The target is the cyclin-dependent kinases regulatory subunit from saccharomyceta.

Target sequence: MSYSQPRPRELTPQEKERIFSFREKYYYSPRYSDDHYEYRHVALPRELLKLIPSDYFTENGTFKILTEEEWRGQLGITQSLGWAHYDCHAPEPHILLFRRAKN

Starting antibody Fv, numbered sequentially along each chain: VH: QVQLLESGGKLVKPGGSLRLSCAASGFTVSDNYMIWIRQAPGKGLEWISYIAPNTNFAIYADSLMGRFTISRDNAKNSLYLQMNSLRTEDTAVYYCARSVLYWDKDLGTYVDYLHWGQGTLVTVSS VL: DIVMTQSPLSLPVTPGEPASISCRSSQSLLDPNGYNYLEWYLQKPGQSPQLLIYLASNRYSGVPDRFSGSGSGTDFTLKISRVEAEDAGVYYCMQSREVPYTFGGGTKVEIK

Here is the predicted structure of the unmutated complex.
């Protein structure tokens, strides 16, 4: 997977504390699949969008394709292991699209 | 066959440092979530750290207070735990573990369970 | 983090009698697709933990059918229908619903 450059900066401890206080409001969708992948989306509270640095977003306002360090480590998404954020063309600015391969 | 073998556990004085190793065979360490778990004498299991596949991204238990670093060496197919500023409460058997993450076609979902090494004893005492 | 609580801490059992171990989680382990992400491990004396049950109720390959898991949401039970001497050890539940995966405090099963 090729990630856009430059990468988003790390959050400050104060930014993390504030963003992580919203984690109970994160929505984790049911999983769905095709022959090759299992999918799910995570929706962040819309008020969080103003707290997250702008370099996490494309010029179209949706999230850049984030690394696990970025979506788990910085944004506090706590889902199970194996997920990859795979598409920056989400239908809404607060949605992240995840998949994992069915082996 | 798949094996995990920890080494490097020994007696260390408080304030000391120690590096644990975990040699893996039968799978590629860099392609897997790898985990350190410890068990103090007579106590339960404590997840302490893991490292994500193909990156240096790692998560640590808050109880470590930044004193430990997980890493791997892809050429040696090995996982490491660097432990600094050791305290008596760090006395434990340390286990290396692999997340066995797979799609179960019969259940229609992912299964994730841990495959454990044999453990290595770290004793921190004056 | 999801806190896992086991009871009892110690469970002396006469061979051939049933045993039951409870595990509770601070958050639901039931996902929207109807799966409960809870595993049971047995750590026999002097050994590392070995998987018994995955996804709350599925026996791992080679695990005797006297072991069964049940429960949903926040309350889970491991049952051993007729305890044998080889079943002695410490039983742990683990949640795999979210990272970090966390363990119950353990239940020591002793054979009398």
């Amino acid at each position: 997977m090729s990630y856009s450059q430059p990468r988003p900066r790390e959050l400050t401890p104060q930014e993390k504390e504030r963003i992580f206080s919203f984690r109970e409001k994160y929505y984790y969708s049911p999983r769905y699949s095709d022959d090759h992948y299992e999918y799910r989306h995570v929706a962040l509270p819309r008020e969080l969008l103003k707290l997250i640095p702008s370099d996490y977003f494309t010029e179209n306002g949706t999230f850049k394709i984030l690394t696990e360090e970025e979506w788990r480590g910085q944004l506090g998404i706590t889902q199970s292991l194996g997920w990859a954020h795979y598409d920056c063309h989400a239908p809404e600015p607060h949605i992240l699209l995840f998949r994992r391969a069915k082996n | 066959q798949v094996q995990l073998l920890e080494s490097g556990g020994k007696l260390v004085k408080p304030g000391g440092s120690l590096r644990l190793s975990c040699a893996a065979s039968g799978f590629t360490v860099s392609d897997n979530y790898m985990i350190w778990i410890r068990q103090a004498p007579g106590k339960g299991l404590e997840w302490i750290s893991y490292i994500a596949p193909n990156t240096n991204f790692a998560i640590y238990a808050d109880s470590l207070m930044g004193r430990f670093t997980i890493s791997r060496d892809n050429a040696k197919n090995s996982l490491y735990l660097q432990m600094n500023s050791l305290r008596t409460e760090d006395t434990a058997v340390y286990y290396c573990a692999r997340s066995v993450l797979y799609w179960d076609k019969d259940l229609g979902t992912y299964v994730d369970y841990l495959h454990w090494g044999q453990g290595t004893l770290v004793t921190v005492s004056s | 983090d999801i806190v896992m609580t086991q009871s009892p801490l110690s469970l002396p059992v006469t061979p051939g009698e049933p045993a039951s171990i409870s595990c509770r989680s601070s958050q639901s382990l039931l996902d929207p697709n109807g799966y409960n992400y809870l595993e049971w491990y047995l750590q026999k004396p002097g050994q590392s933990p070995q998987l018994l049950i995955y996804l709350a109720s599925n026996r791992y390959s080679g695990v005797p059918d006297r072991f069964s898991g049940s429960g949903s949401g926040t309350d889970f039970t491991l049952k051993i229908s007729r305890v044998e001497a080889e079943d002695a050890g410490v039983y742990y539940c683990m949640q795999s619903r979210e990272v970090p995966y966390t363990f119950g405090g353990g239940t020591k099963v002793e054979i009398k």

All structures and outcomes here are computed by a structure prediction model, and none has been measured in a lab.

## Candidate 1

Q: VH L101, in CDR-H3, rests against target L81. What does VH L101->F do?

A: Predicted affinity falls sharply, and the baseline stays. The model cannot place the complex reliably, which suggests that a rigid aromatic ring fits poorly beside L81.

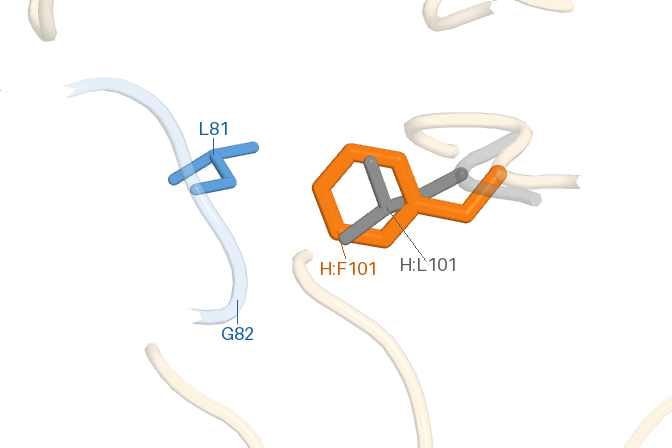
VH L101->F near target L81 and G82, with the old side chain gray, the new one orange and target residues blue. In every panel, a dashed line is a polar contact in that particular model; some don't hold up in repeat predictions, and the text doesn't count them.

## Candidate 2

Q: VH K105, in CDR-H3, has no consistent contact with the target. Does VH K105->E matter?

A: It ranks higher and becomes the baseline. The glutamate makes no consistent contact either, so contacts do not explain the gain. A negative charge may suit this arginine-rich target face at long range.

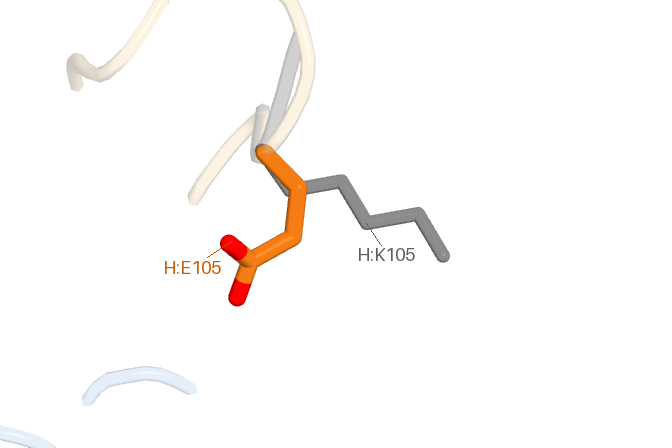
VH K105->E, with no target residue near enough to draw.

## Candidate 3

Q: VH Y50, in CDR-H2, hydrogen-bonds to target R72 and lies against L81. How does VH Y50->F fare?

A: Predicted binding is stronger, and the mutation is kept. Phenylalanine gives up the hydrogen bond and only grazes R72 and L81. The hydroxyl may have cost more to bury than its bond repaid.

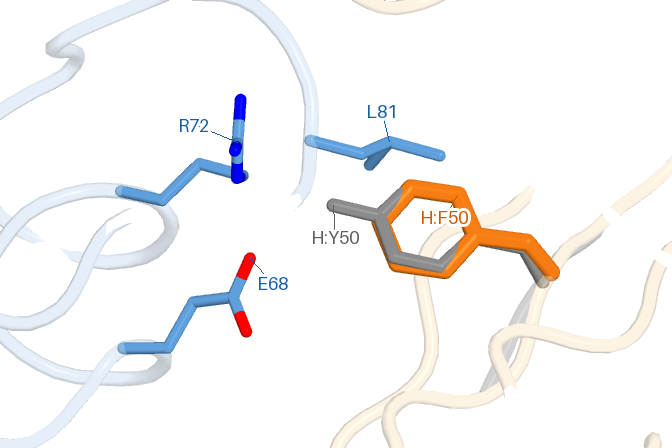
VH Y50->F with target E68, R72 and L81.

## Candidate 4

Q: VH F57, in CDR-H2, covers target helix residues E68, E69, R72 and G73. What follows from VH F57->K?

A: This candidate is expected to be a much weaker binder and is dropped. The antibody docks differently, with no lasting contact from the lysine. Despite the nearby glutamates, this patch seems to prefer a broad ring to a flexible positive side chain.

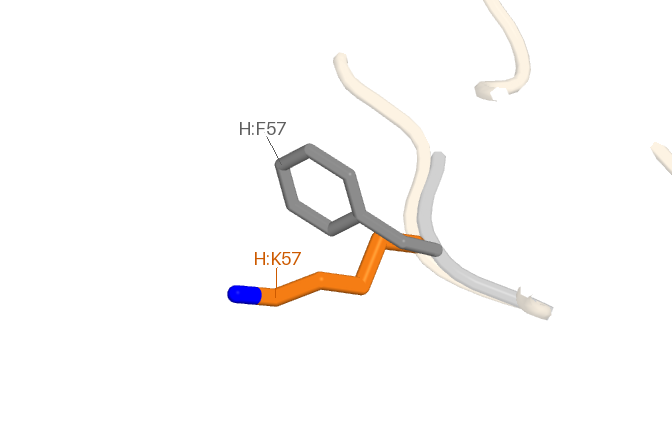
VH F57->K, with the old binder laid onto the new pose and no target residue near enough to draw.

## Candidate 5

Q: VL R97, in CDR-L3, just brushes target Q79 and S80. What is the effect of VL R97->K?

A: Predicted affinity is about the same, so arginine stays. Lysine keeps the charge and the same faint contacts, suggesting that little depends on arginine's particular shape.

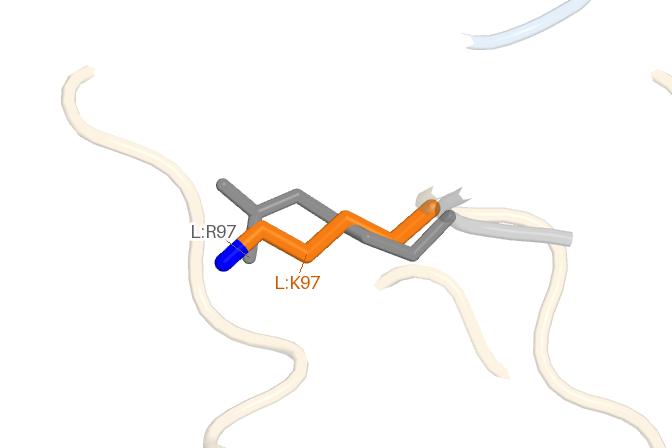
VL R97->K, with no target residue close enough to show.

## Candidate 6

Q: VL D31, in CDR-L1, forms a salt bridge with target R31. What happens with VL D31->R?

A: It ranks far lower and is discarded. The new arginine presses against target R31 and brings its positive charge close to both R31 and R40. VH T109 and VL N33 also lose their hydrogen bonds to target R31, so repulsion probably unsettles the whole cluster.

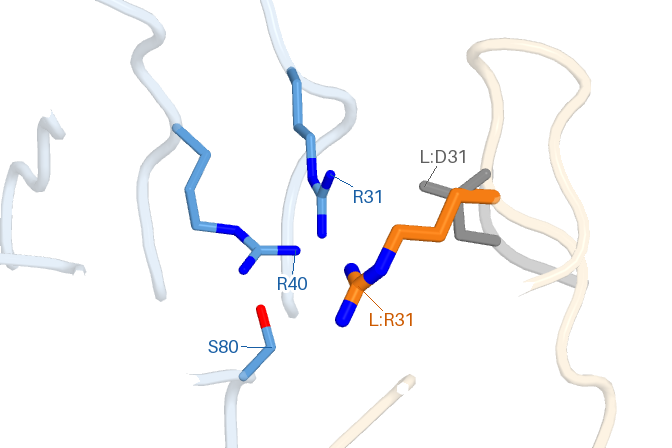
VL D31->R with target R31, R40 and S80.

## Candidate 7

Q: VH L101 touches target L81. VH T109 hydrogen-bonds to target R31, VL N33 lies against that arginine and bonds to its backbone, and VL Y35 skims it. How does VH L101->M/VH T109->V/VL N33->D/VL Y35->V compare?

A: Predicted binding is weaker, and the baseline holds. VH M101 touches L81 and G82, and VL V35 still skims target R31. Salt bridges appear from VL D33 to target R31 and from VL D31 to R40. However, hydrogen bonds disappear at VH 109 and VL 33, and between VH Y110 and the target A101 backbone. These losses may outweigh the added charge pairs, though no single mutation can be blamed.

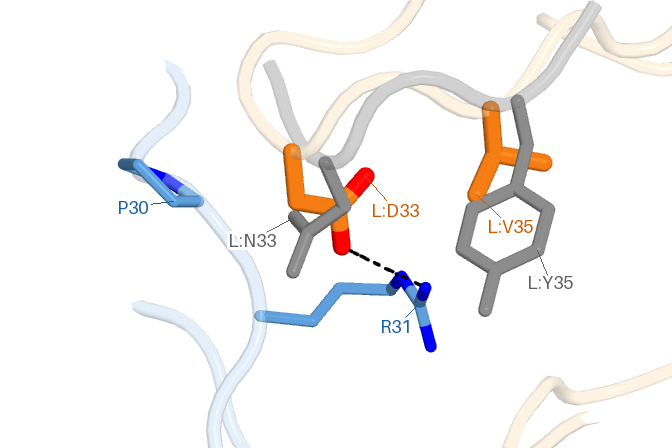
VL N33->D/VL Y35->V beside target P30 and R31.

## Candidate 8

Q: VH Y33, in CDR-H1, hydrogen-bonds to target E68 and nestles against E68, L81 and G82. What comes of VH Y33->V?

A: Predicted affinity drops steeply, so tyrosine stays. No dependable docking emerges. Valine has neither the ring nor the hydroxyl, and probably cannot span these residues.

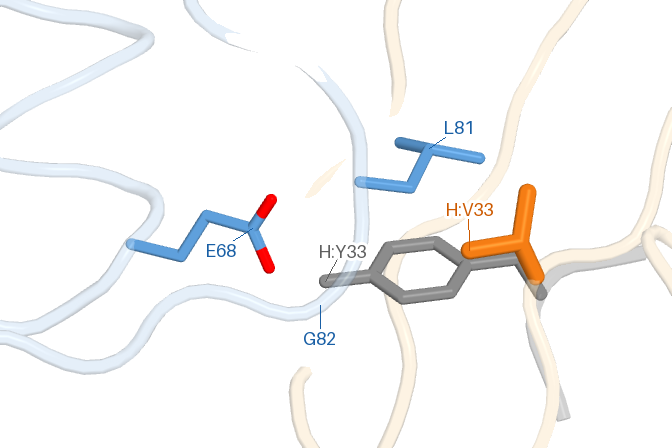
VH Y33->V laid onto the earlier design's pose, with target E68, L81 and G82.

## Candidate 9

Q: VH A52, in CDR-H2, makes only glancing contact with target E68. Where does VH A52->L rank?

A: It ranks lower and is not kept. Leucine does settle against E68, but VH F57 loses contact with E68 and R72. The added bulk seems to displace a more useful neighbour.

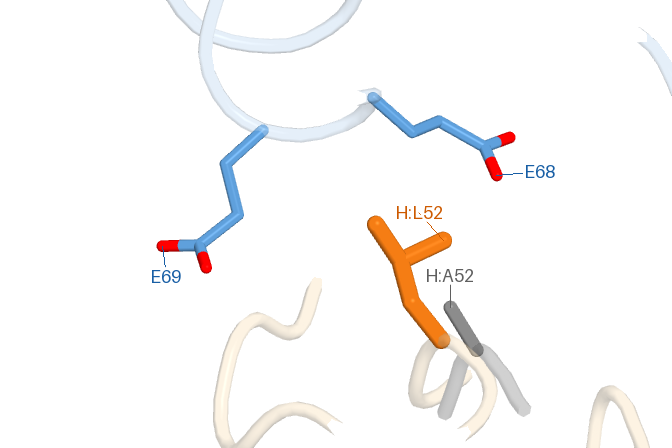
VH A52->L next to target E68 and E69.

## Candidate 10

Q: VH Y33 contacts target E68, L81 and G82, VH L101 meets L81, and VL N33 holds target R31. VH Y110, in CDR-H3, lies against E38 and R100 and bonds to the A101 backbone. What about VH Y33->W/VH L101->T/VH Y110->W/VL N33->Q?

A: A far weaker binder is expected, and the baseline is unchanged. The modelled complex is too uncertain to read contacts from. With several parts of the interface altered at once, the cause cannot be singled out.

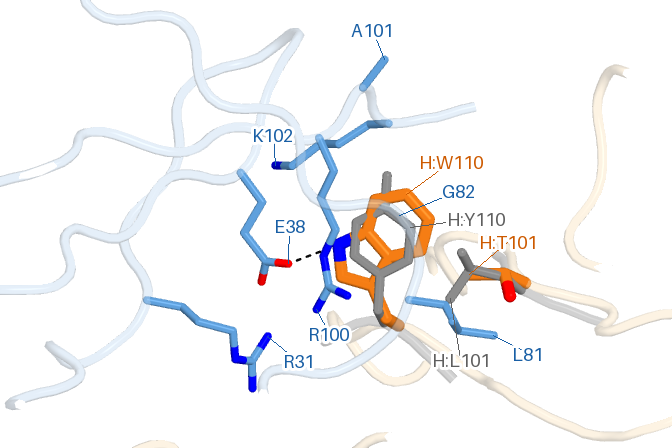
VH Y110->W/VH L101->T with target residues including E38, L81, R100 and A101.

## Candidate 11

Q: VH F50 grazes target R72 and L81, and VH Y110 contacts E38, R100 and A101. In CDR-L3, VL S96 skims S80, while VL Y101 leans on L81 and bonds to its backbone. What does VH F50->L/VH Y110->F/VL S96->N/VL Y101->H do?

A: Predicted affinity rises, and all four mutations join the baseline. VH L50 sits against L81, and VH F110 covers E38, R100 and A101 without the hydrogen bond. VL N96 and VL H101 touch S80 and L81 only lightly. VH I59 and VL V99 lose contact with R72, and VL Y37 loses its bond to target R31. Better nonpolar fit might offset these losses, but the credit belongs to the set.

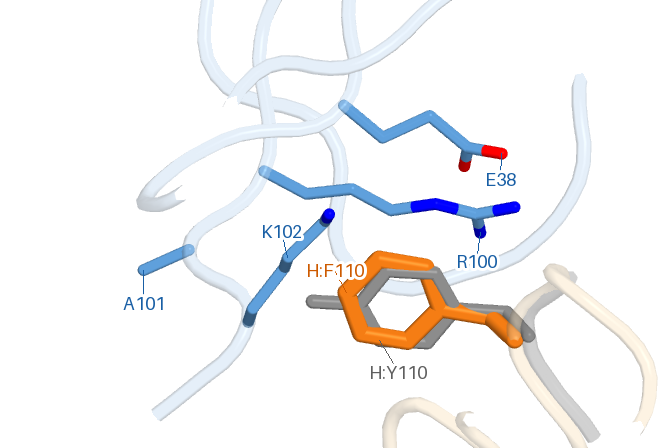
VH Y110->F with target E38, R100, A101 and K102.

## Candidate 12

Q: VH F57 still lies across target E68, E69, R72 and G73. How does VH F57->W turn out?

A: The ranking is essentially unchanged, and phenylalanine remains. Tryptophan covers the same four residues, so either aromatic ring appears to serve.

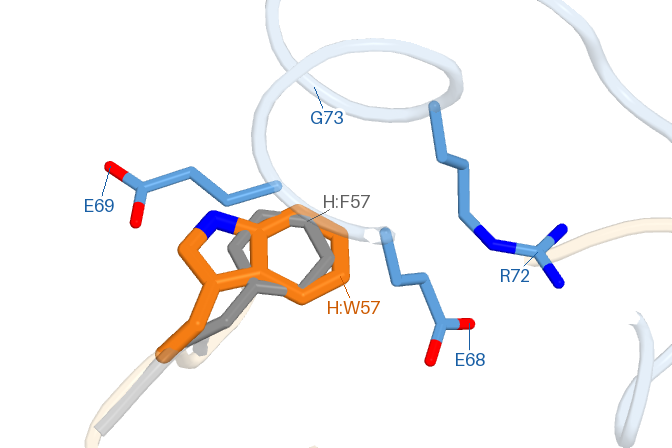
VH F57->W against target E68, E69, R72 and G73.

## Candidate 13

Q: VH Y33 touches target E68, L81 and G82, now hydrogen-bonding to the G82 backbone as well as E68. What results from VH Y33->R?

A: Predicted binding is much weaker, and the mutation is rejected. The model finds no convincing arrangement. Arginine could in principle pair with E68, but like valine it probably cannot reproduce tyrosine's combination of flat ring and well-placed hydroxyl.

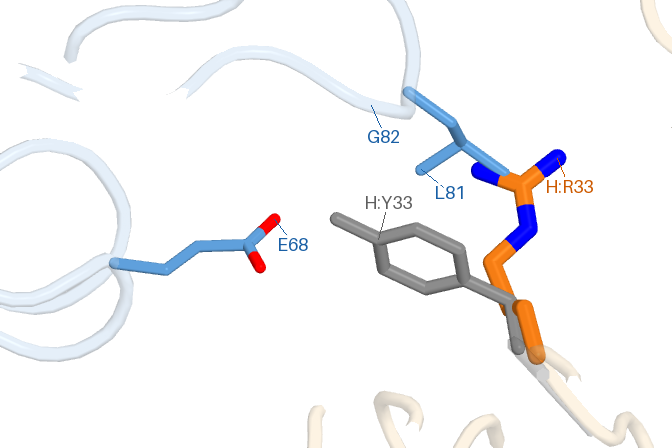
VH Y33->R laid onto the earlier design's pose, beside target E68, L81 and G82.

## Candidate 14

Q: VH L101 meets target L81. In CDR-L1, VL P32 touches target S29 and P30, VL N33 contacts P30 and R31, and VL Y35 grazes R31. How does VH L101->F/VL P32->S/VL N33->E/VL Y35->D fare?

A: It ranks far below the baseline and is set aside. VL D35 gains a salt bridge to target R31, and VL Y37 regains its bond there. But VL S32 touches only P30, and VL E33 touches R31 without the backbone bond. VH F101 reaches L81 and G82, while VH Y33 loses G82 and VH W103 loses E38. VH L101->F alone ranked far lower in an earlier background, so it may contribute.

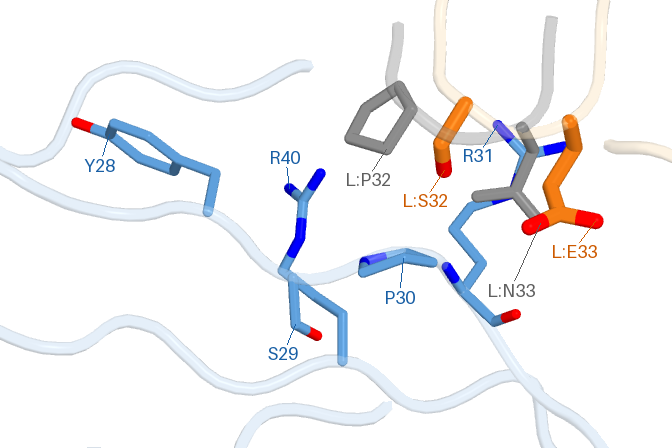
VL P32->S/VL N33->E with target Y28, S29, P30, R31 and R40.

## Candidate 15

Q: VL N33 lies against target P30 and R31 and bonds to the R31 backbone. What does VL N33->W change?

A: Predicted affinity falls a long way, so asparagine stays. Tryptophan touches both residues but lacks the backbone bond. Aspartate and glutamate also lacked it in the combined candidates, which suggests that the small amide's geometry matters.

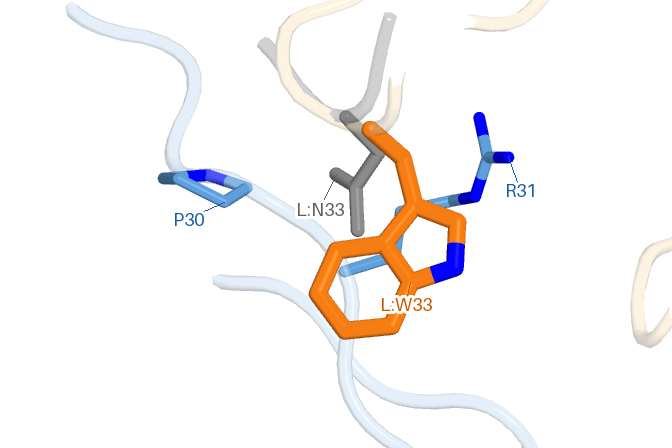
VL N33->W beside target P30 and R31.

## Candidate 16

Q: VH F110 rests on target E38, R100 and A101. What is the outcome of VH F110->W?

A: This one is expected to be a weaker binder and is not carried forward. Tryptophan keeps R100 and A101 and adds a bond to the A101 backbone, but loses E38, while VH Y33 loses its packing against G82. The larger ring may shift the surrounding fit.

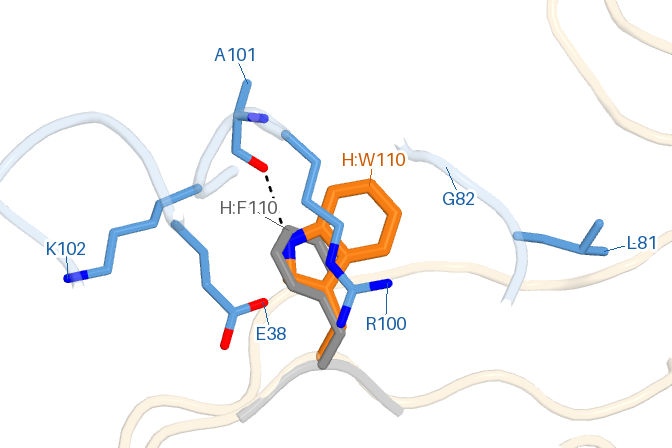
VH F110->W with target residues including E38, G82, R100 and A101.

## Candidate 17

Q: VH Y33 contacts target E68, L81 and G82, and VH F110 contacts E38, R100 and A101. VH S99 skims L81, and VL Y35 skims target R31. What happens with VH Y33->L/VH S99->P/VH F110->H/VL Y35->H?

A: Predicted binding is far weaker, and the baseline stands. The antibody adopts another pose, with VH L33 at target Y27 and P30, and VH H110 at Y28, T78 and Q79. VH P99 and VL H35 make no lasting contact. Losing VH Y33 is a plausible cause, given its single replacements, but is not isolated here.

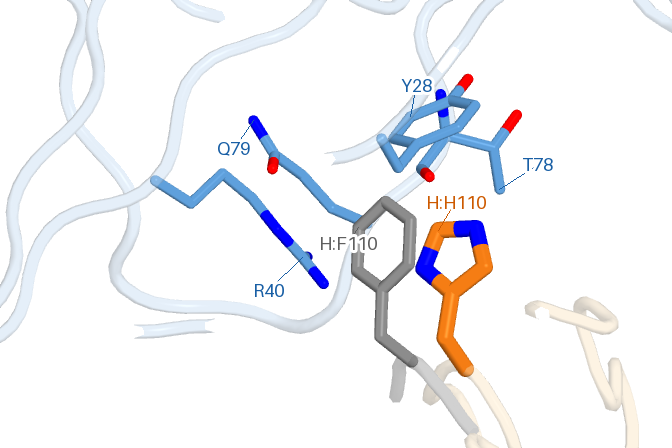
VH F110->H with target Y28, R40, T78 and Q79, the old binder laid onto the new pose.

## What the predictions favor

Candidate 11 is the best design overall and ranks far above the start. It carries VH Y50->L/VH K105->E/VH Y110->F/VL S96->N/VL Y101->H.

Final sequence: VH: QVQLLESGGKLVKPGGSLRLSCAASGFTVSDNYMIWIRQAPGKGLEWISLIAPNTNFAIYADSLMGRFTISRDNAKNSLYLQMNSLRTEDTAVYYCARSVLYWDEDLGTFVDYLHWGQGTLVTVSS VL: DIVMTQSPLSLPVTPGEPASISCRSSQSLLDPNGYNYLEWYLQKPGQSPQLLIYLASNRYSGVPDRFSGSGSGTDFTLKISRVEAEDAGVYYCMQNREVPHTFGGGTKVEIK

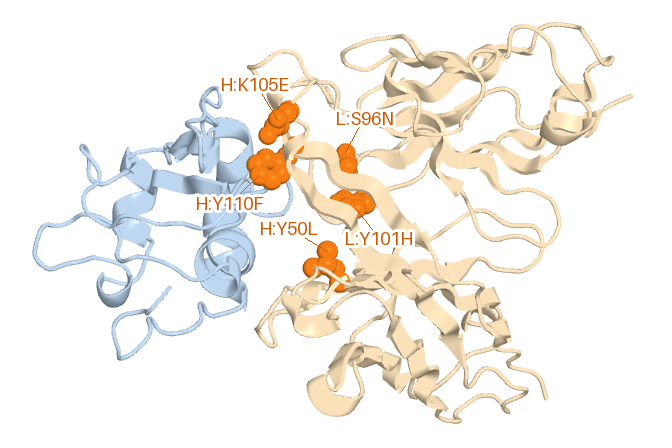
The final complex, with the target pale blue, the binder pale orange and side chains that differ from the start as orange spheres.

Around target L81, the predictions favor tyrosine at VH 33, which also bonds to E68 and G82, leucine at VH 101, and a nonpolar side chain at VH 50. The E68 to G73 helix suits phenylalanine or tryptophan at VH 57, with a small neighbour at VH 52. The E38, R100 and A101 patch prefers phenylalanine to tryptophan at VH 110.

At target R31, the favored partners are aspartate at VL 31 and asparagine at VL 33, alongside the hydrogen bond from VH T109. Away from direct contact, glutamate is preferred to lysine at VH 105.

The predictions argue against replacing VH Y33, placing positive charge at VL 31 or VH 57, and adding bulk at VH 52, VH 101 or VL 33. Extra salt bridges or hydrogen bonds do not ensure stronger predicted binding when existing contacts are lost.